Scientist: An isoleucine sits on an exposed strand of our target, a LysR substrate-binding domain-containing protein, where both a strand and a helix of an 81-residue minibinder meet it.

The target sequence is: MNYYFFDQLGRWLAQHGYEYSCPIQRNPQAADVHVCWVEALPLIGKVTSDLAFWDFDRLAVPLEQQAYVLEQANLAQLNVVEANFPRKRWLRLHIPNAMTIAVSARPFSAECMKLVQLPFSTPSNGYYRSLVLLNPRSYSSIQQVVWPGWRLPSKPAIKFIKTMLKSFD

The starting binder is: SDEETLEEMRRIVERVRRALERAGDDLTLNVRMKFLDKNGDIARARITMFNAKTGEEEEFTLTGSTEIIFELKRELIKIFE

Structure prediction before any mutation:
Amino acid sequence: MNYYFFDQLGRWLAQHGYEYSCPIQRNPQAADVHVCWVEALPLIGKVTSDLAFWDFDRLAVPLEQQAYVLEQANLAQLNVVEANFPRKRWLRLHIPNAMTIAVSARPFSAECMKLVQLPFSTPSNGYYRSLVLLNPRSYSSIQQVVWPGWRLPSKPAIKFIKTMLKSFD
Amino acid sequence: SDEETLEEMRRIVERVRRALERAGDDLTLNVRMKFLDKNGDIARARITMFNAKTGEEEEFTLTGSTEIIFELKRELIKIFE
Repeated sequence: MNYYFFDQLGRWLAQHGYEYSCPIQRNPQAADVHVCWVEALPLIGKVTSDLAFWDFDRLAVPLEQQAYVLEQANLAQLNVVEANFPRKRWLRLHIPNAMTIAVSARPFSAECMKLVQLPFSTPSNGYYRSLVLLNPRSYSSIQQVVWPGWRLPSKPAIKFIKTMLKSFD
Repeated sequence: SDEETLEEMRRIVERVRRALERAGDDLTLNVRMKFLDKNGDIARARITMFNAKTGEEEEFTLTGSTEIIFELKRELIKIFE
């Protein structure tokens, strides 16, 4: 488990005014840290950034299963986001952005690295999804996939990750 | 005071430890964390403890110095290892 990274993350979130949740169980079926916030962007409207941090070392994810687990984590997150948003979508300018961050001190597989760089199919519901790989020993391993190719609604989450990682140095 | 907060933290940790001994893998916590001041000196943890087998649910709230609140979170994680 990446205790030091997640302790730094929790302190950083709290220092910056974010409320976050941490499920704790022996066989966890949820992200280690979940944070969600809404921002108003000029000309875009409201963007909801929904970030889920998964400790792949706590999950003991085998190298050959990393890509599968990452996809399943993102699908689970998307399902939760969709459940929370459909009843409020009559406000046309409210865009959800789901970002799944895999955290591991071990190297990510080539398959996993390739996965986060591939474009996703266009989401029929207008949700933006992205995948991030994060090694707490080397932040240069971060990979970002913005889905679909229009990037303005994803900027708050991308800026969040970049700002956070600068403070962790 | 910090002394009162530490004592309450210890009671929460012990309550969760006993619940985990009885419920095993059926016990889940959800810890919600928030700072209550702009300087980050005071934090609140709201802990929901749920037993999936019995349907029992219990909630604890602890407010105090941020260091004690984060210590509470670390202790709860350790219990479940």

How do they fit together?

Colleague: Every structure and every effect on binding here is a computational prediction, not a measurement. That isoleucine is target I24. The binder's first strand pairs with the target's strand, binder L29, V31 and M33 making backbone hydrogen bonds to target I24, C22 and Y20. The binder's second helix covers I24 too and reaches the target helix carrying D7, G10 and R11.

Scientist: Is the L20G variant expected to keep, gain or lose binding?

Colleague: It is likely to lose binding, so the start remains the working design. Binder L20, in the first helix, rests against target R26, and with glycine there is no reliable pose. Glycine removes that side chain and may also loosen the helix.

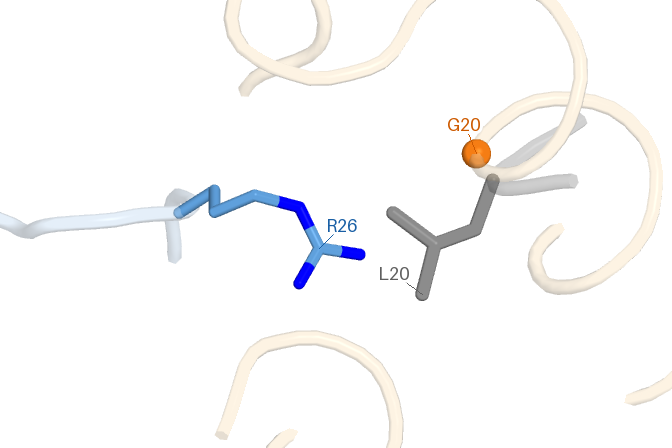
Binder mutation L20G is shown by target R26, with the old side chain in gray, the new in orange and target residues in blue. Throughout, dashed lines are the polar contacts of just the one model drawn; the text follows the consensus of the predictions, so the two can differ.

Scientist: Is the I77K variant a poorer binder than the working design?

Colleague: No, it is predicted to be better, and it becomes the working design. In the second helix, binder I77 lies against target Y3 and I24. Lysine keeps the I24 contact and adds a salt bridge to target D32, despite the like charge of target R58 nearby. Binder F80 also gains a backbone hydrogen bond to target R26. Lysine probably fits because it has both a greasy stem and a charged tip.

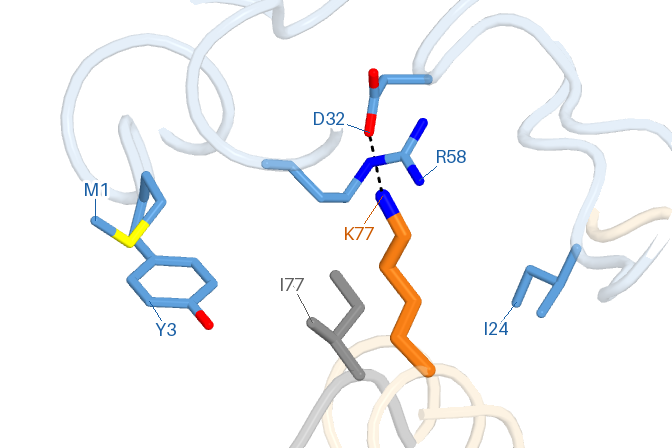
Binder mutation I77K is shown with target Y3, I24, D32 and R58.

Scientist: Does E67W+R74K improve binding?

Colleague: No, it makes predicted binding far worse. Binder E67 and R74, on the second helix, form salt bridges with target R11 and D7 respectively, and the variant cannot be placed with confidence. Tryptophan removes a charge and lysine reshapes one, but their effects cannot be separated.

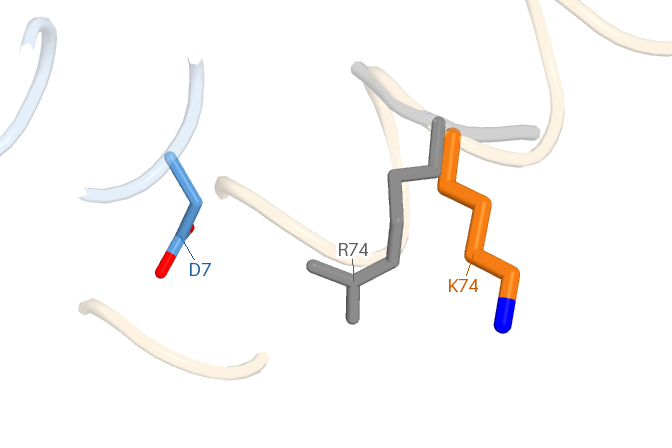
Binder mutation R74K is shown with target D7.

Scientist: Tell me whether E81V raises, lowers or preserves binding.

Colleague: It lowers predicted binding sharply. Binder E81, the last residue, only grazes target Y3 and R26 in the working design, yet valine leaves no dependable pose. Such light contacts do not explain so large a loss.

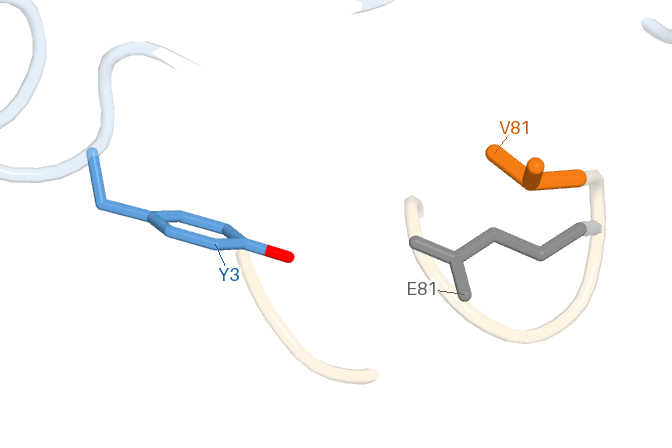
Binder mutation E81V is shown with target Y3.

Scientist: Should we expect F80I to keep, gain or lose binding?

Colleague: It is likely to lose a great deal. Binder F80, late in the second helix, covers target I24, Q25 and R26 and makes that backbone hydrogen bond. With isoleucine the binding mode is uncertain. A smaller, branched side chain probably cannot span the surface that the ring does.

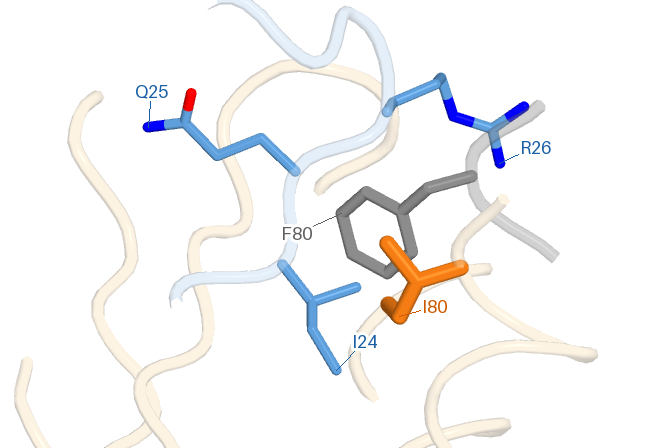
Binder mutation F80I is shown with target I24, Q25 and R26.

Scientist: Does K77E make a poorer binder than the working design?

Colleague: Yes, poorer by prediction, so lysine stays. Glutamate still lies against target I24, but the salt bridge to target D32 is gone. Binder V31 gains contact with I24, while binder R74 loses its bridge to target D7 and binder F80 its bond to target R26. An acid near D32 is plausibly the wrong charge.

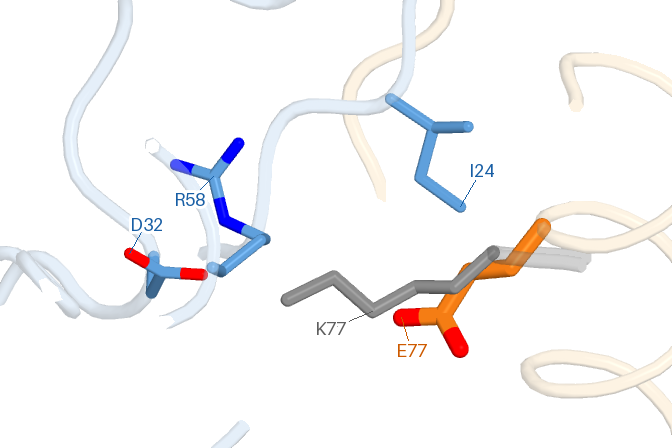
Binder mutation K77E is shown with target I24, D32 and R58.

Scientist: Does N30S improve binding?

Colleague: No, computed binding is far worse. Binder N30, in the pairing strand, only brushes target S21, C22 and P23, and serine yields no trustworthy pose. The contacts leave this sensitivity unexplained.

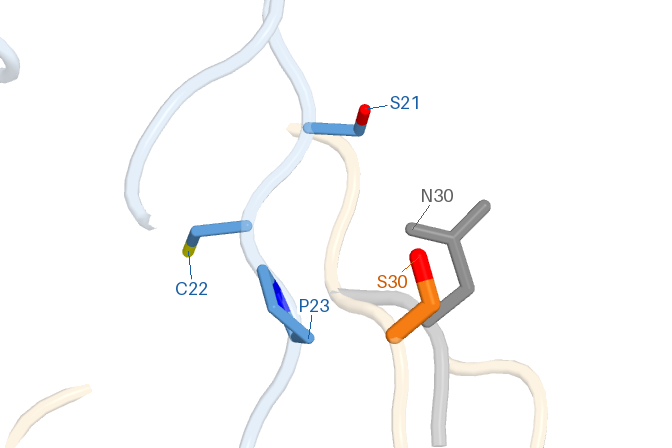
Binder mutation N30S is shown with target S21, C22 and P23.

Scientist: Does L29V+K77E raise, lower or preserve binding?

Colleague: It lowers modelled binding greatly. Binder L29 pairs with and packs against target I24, while binder K77 touches I24 and bridges to target D32. The variant has no convincing placement. K77E alone costs less, which suggests that shortening L29 adds harm, at least alongside glutamate.

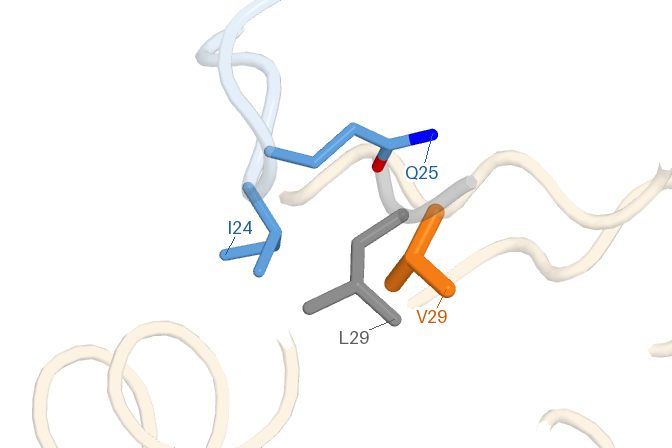
Binder mutation L29V is shown with target I24 and Q25.

Scientist: Is F70W expected to keep, gain or lose binding?

Colleague: It is likely to keep it, and the working design retains F70. Either ring, projecting from the second helix, sits against target G10 and R11, where glycine presumably leaves room. Tryptophan adds no new partner, and the backbone bond between binder M33 and target Y20 is lost.

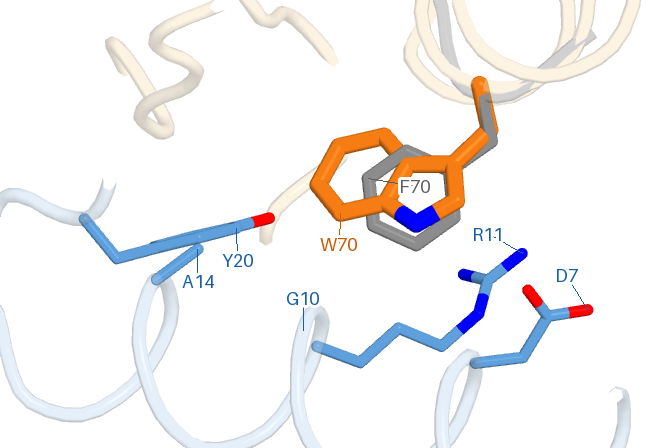
Binder mutation F70W is shown with target D7, G10, R11, A14 and Y20.

Scientist: Is T28Y+F35T a poorer binder than the working design?

Colleague: No, it is predicted to be better, and both first-strand mutations carry forward. Binder Y28 lies against target Q25, as threonine does. Binder F35 contacts target A14 and Q15, whereas T35 contacts A14 and hydrogen-bonds to its backbone. Binder K34 also settles against target E19. Neither mutation can take the credit alone.

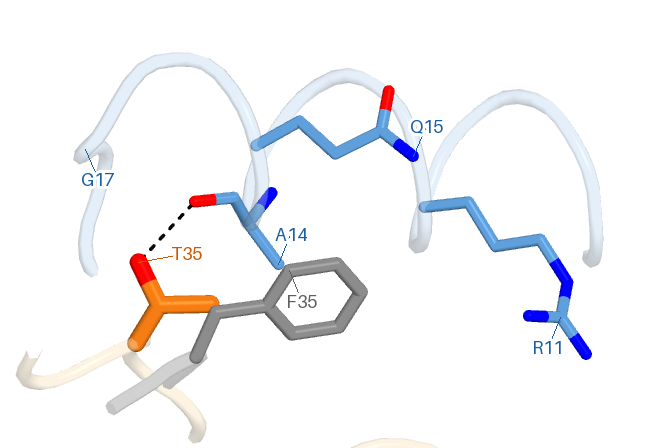
Binder mutation F35T is shown with target R11, A14, Q15 and G17.

Scientist: Does T35S improve binding?

Colleague: Yes, predicted binding improves, and S35 joins the working design. Serine stays against target A14 but lacks threonine's hydrogen bond, so the contacts do not account for the gain. A smaller side chain may simply sit more easily beside the target helix.

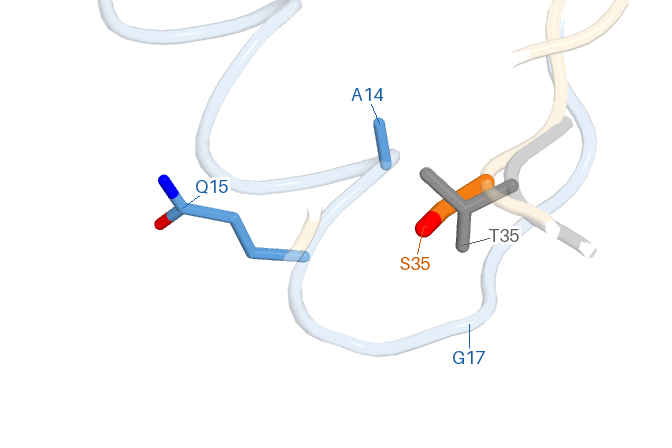
Binder mutation T35S is shown with target A14, Q15 and G17.

Scientist: Tell me whether N30R raises, lowers or preserves binding.

Colleague: It lowers expected binding steeply. Binder N30 still only skims target S21, C22 and P23, and arginine gives no reliable pose. Both a smaller and a larger replacement fare badly, so asparagine may have a structural role that its contacts do not reveal.

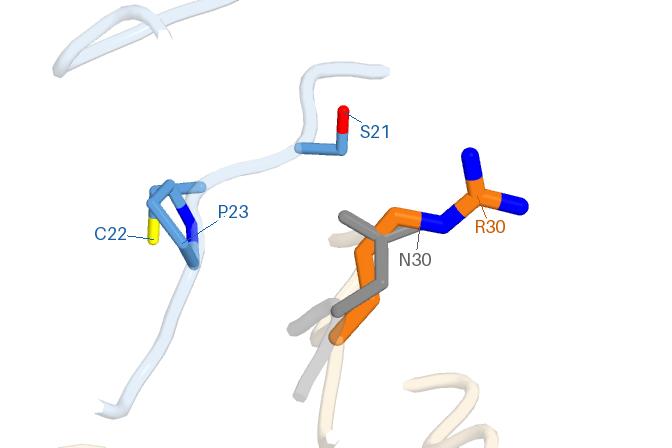
Binder mutation N30R is shown with target S21, C22 and P23.

Scientist: Would V31L keep, gain or lose binding?

Colleague: It is likely to lose heavily. Leucine keeps the strand's backbone bond to target C22 and adds packing against C22 and I24, while binder L27 and L29 gain backbone bonds to target Q25. However, binder L20 leaves target R26, and binder Y28 loses the hold it has in the working design, a hydrogen bond to the backbone of target N27 and packing against target P28. The extra bulk may shift the strand, so new contacts need not mean a better fit.

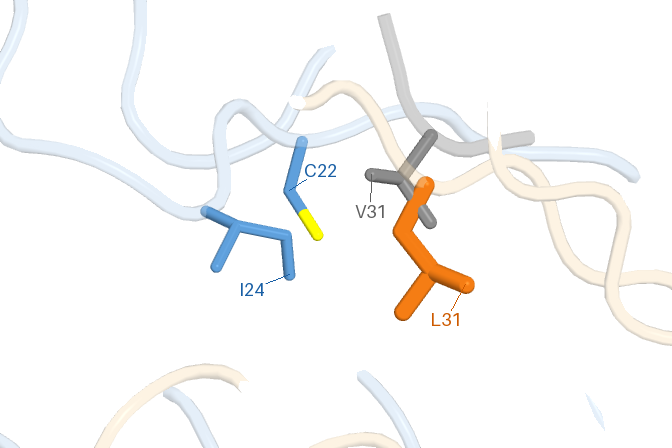
Binder mutation V31L is shown with target C22 and I24.

Scientist: Is K77D a poorer binder than the working design?

Colleague: Yes, it is predicted to be far poorer. Aspartate hardly reaches target I24 and makes no bridge to target D32. Binder D25 gains a salt bridge to target R26, and binder V31 and R32 gain contact with target I24 and S21, but the same binder L20 and Y28 contacts go as with V31L. Aspartate seems to lack both the charge and the reach, whereas glutamate retains the reach.

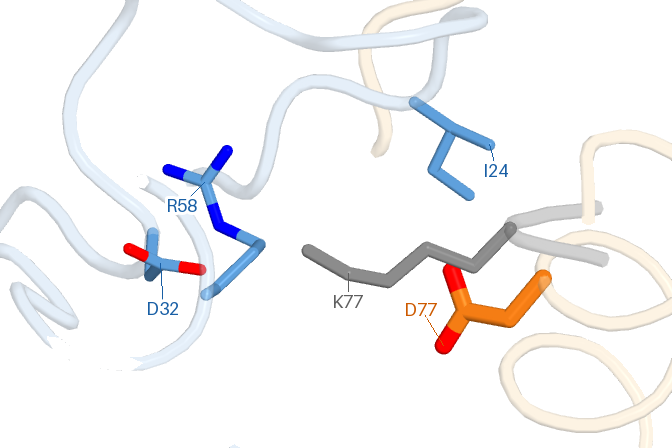
Binder mutation K77D is shown with target I24, D32 and R58.

Scientist: Does L20F+L76V improve binding?

Colleague: No, it makes computed binding worse. Binder F20 still meets target R26, and binder position 76, in the second helix, only grazes target I24 with either side chain. Binder Y28 loses its contacts with target N27 and P28, and binder F80 its backbone bond to R26. Either mutation could be disturbing this end of the interface.

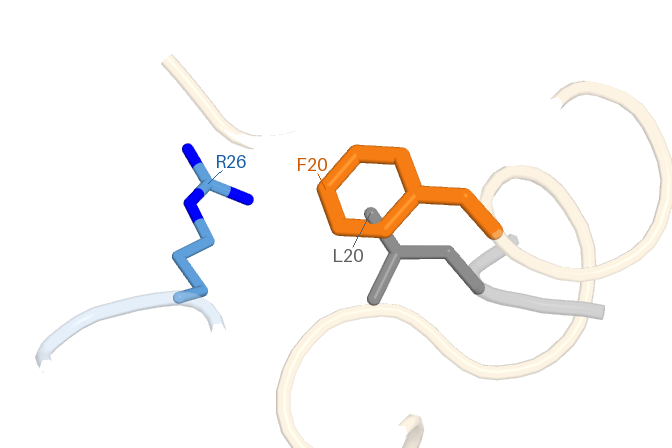
Binder mutation L20F is shown with target R26.

Scientist: Which design comes out best overall?

Colleague: The one carrying T28Y+F35S+I77K relative to the start. It is predicted to bind far better than the start, with a confidently modelled interface.

Its sequence is: SDEETLEEMRRIVERVRRALERAGDDLYLNVRMKSLDKNGDIARARITMFNAKTGEEEEFTLTGSTEIIFELKRELKKIFE

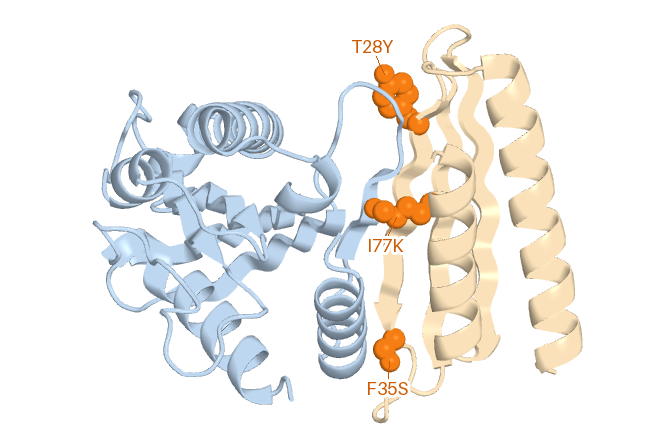
The whole final complex is shown with the target in pale blue, the binder in pale orange and side chains that differ from the start as orange spheres.

Scientist: What does this target want from a binder?

Colleague: The predictions favor a strand that pairs with target Y20, C22 and I24 through binder M33, V31 and L29, with valine rather than leucine at 31 and asparagine at 30. They favor surrounding target I24 with binder L29, an aromatic F80 and a long, positive K77 that also reaches target D32. Binder L20 covers target R26, and Y28, though never assessed alone, lies along the same target loop. Against the target helix, they favor a small serine at binder 35 and are content with either ring at 70, while binder E67 pairs with target R11.

They disfavor acids at binder 77, glycine at 20, isoleucine at 80 and replacing E67 and R74 together. They also caution against treating lightly touching residues, such as binder N30 and E81, as free to change.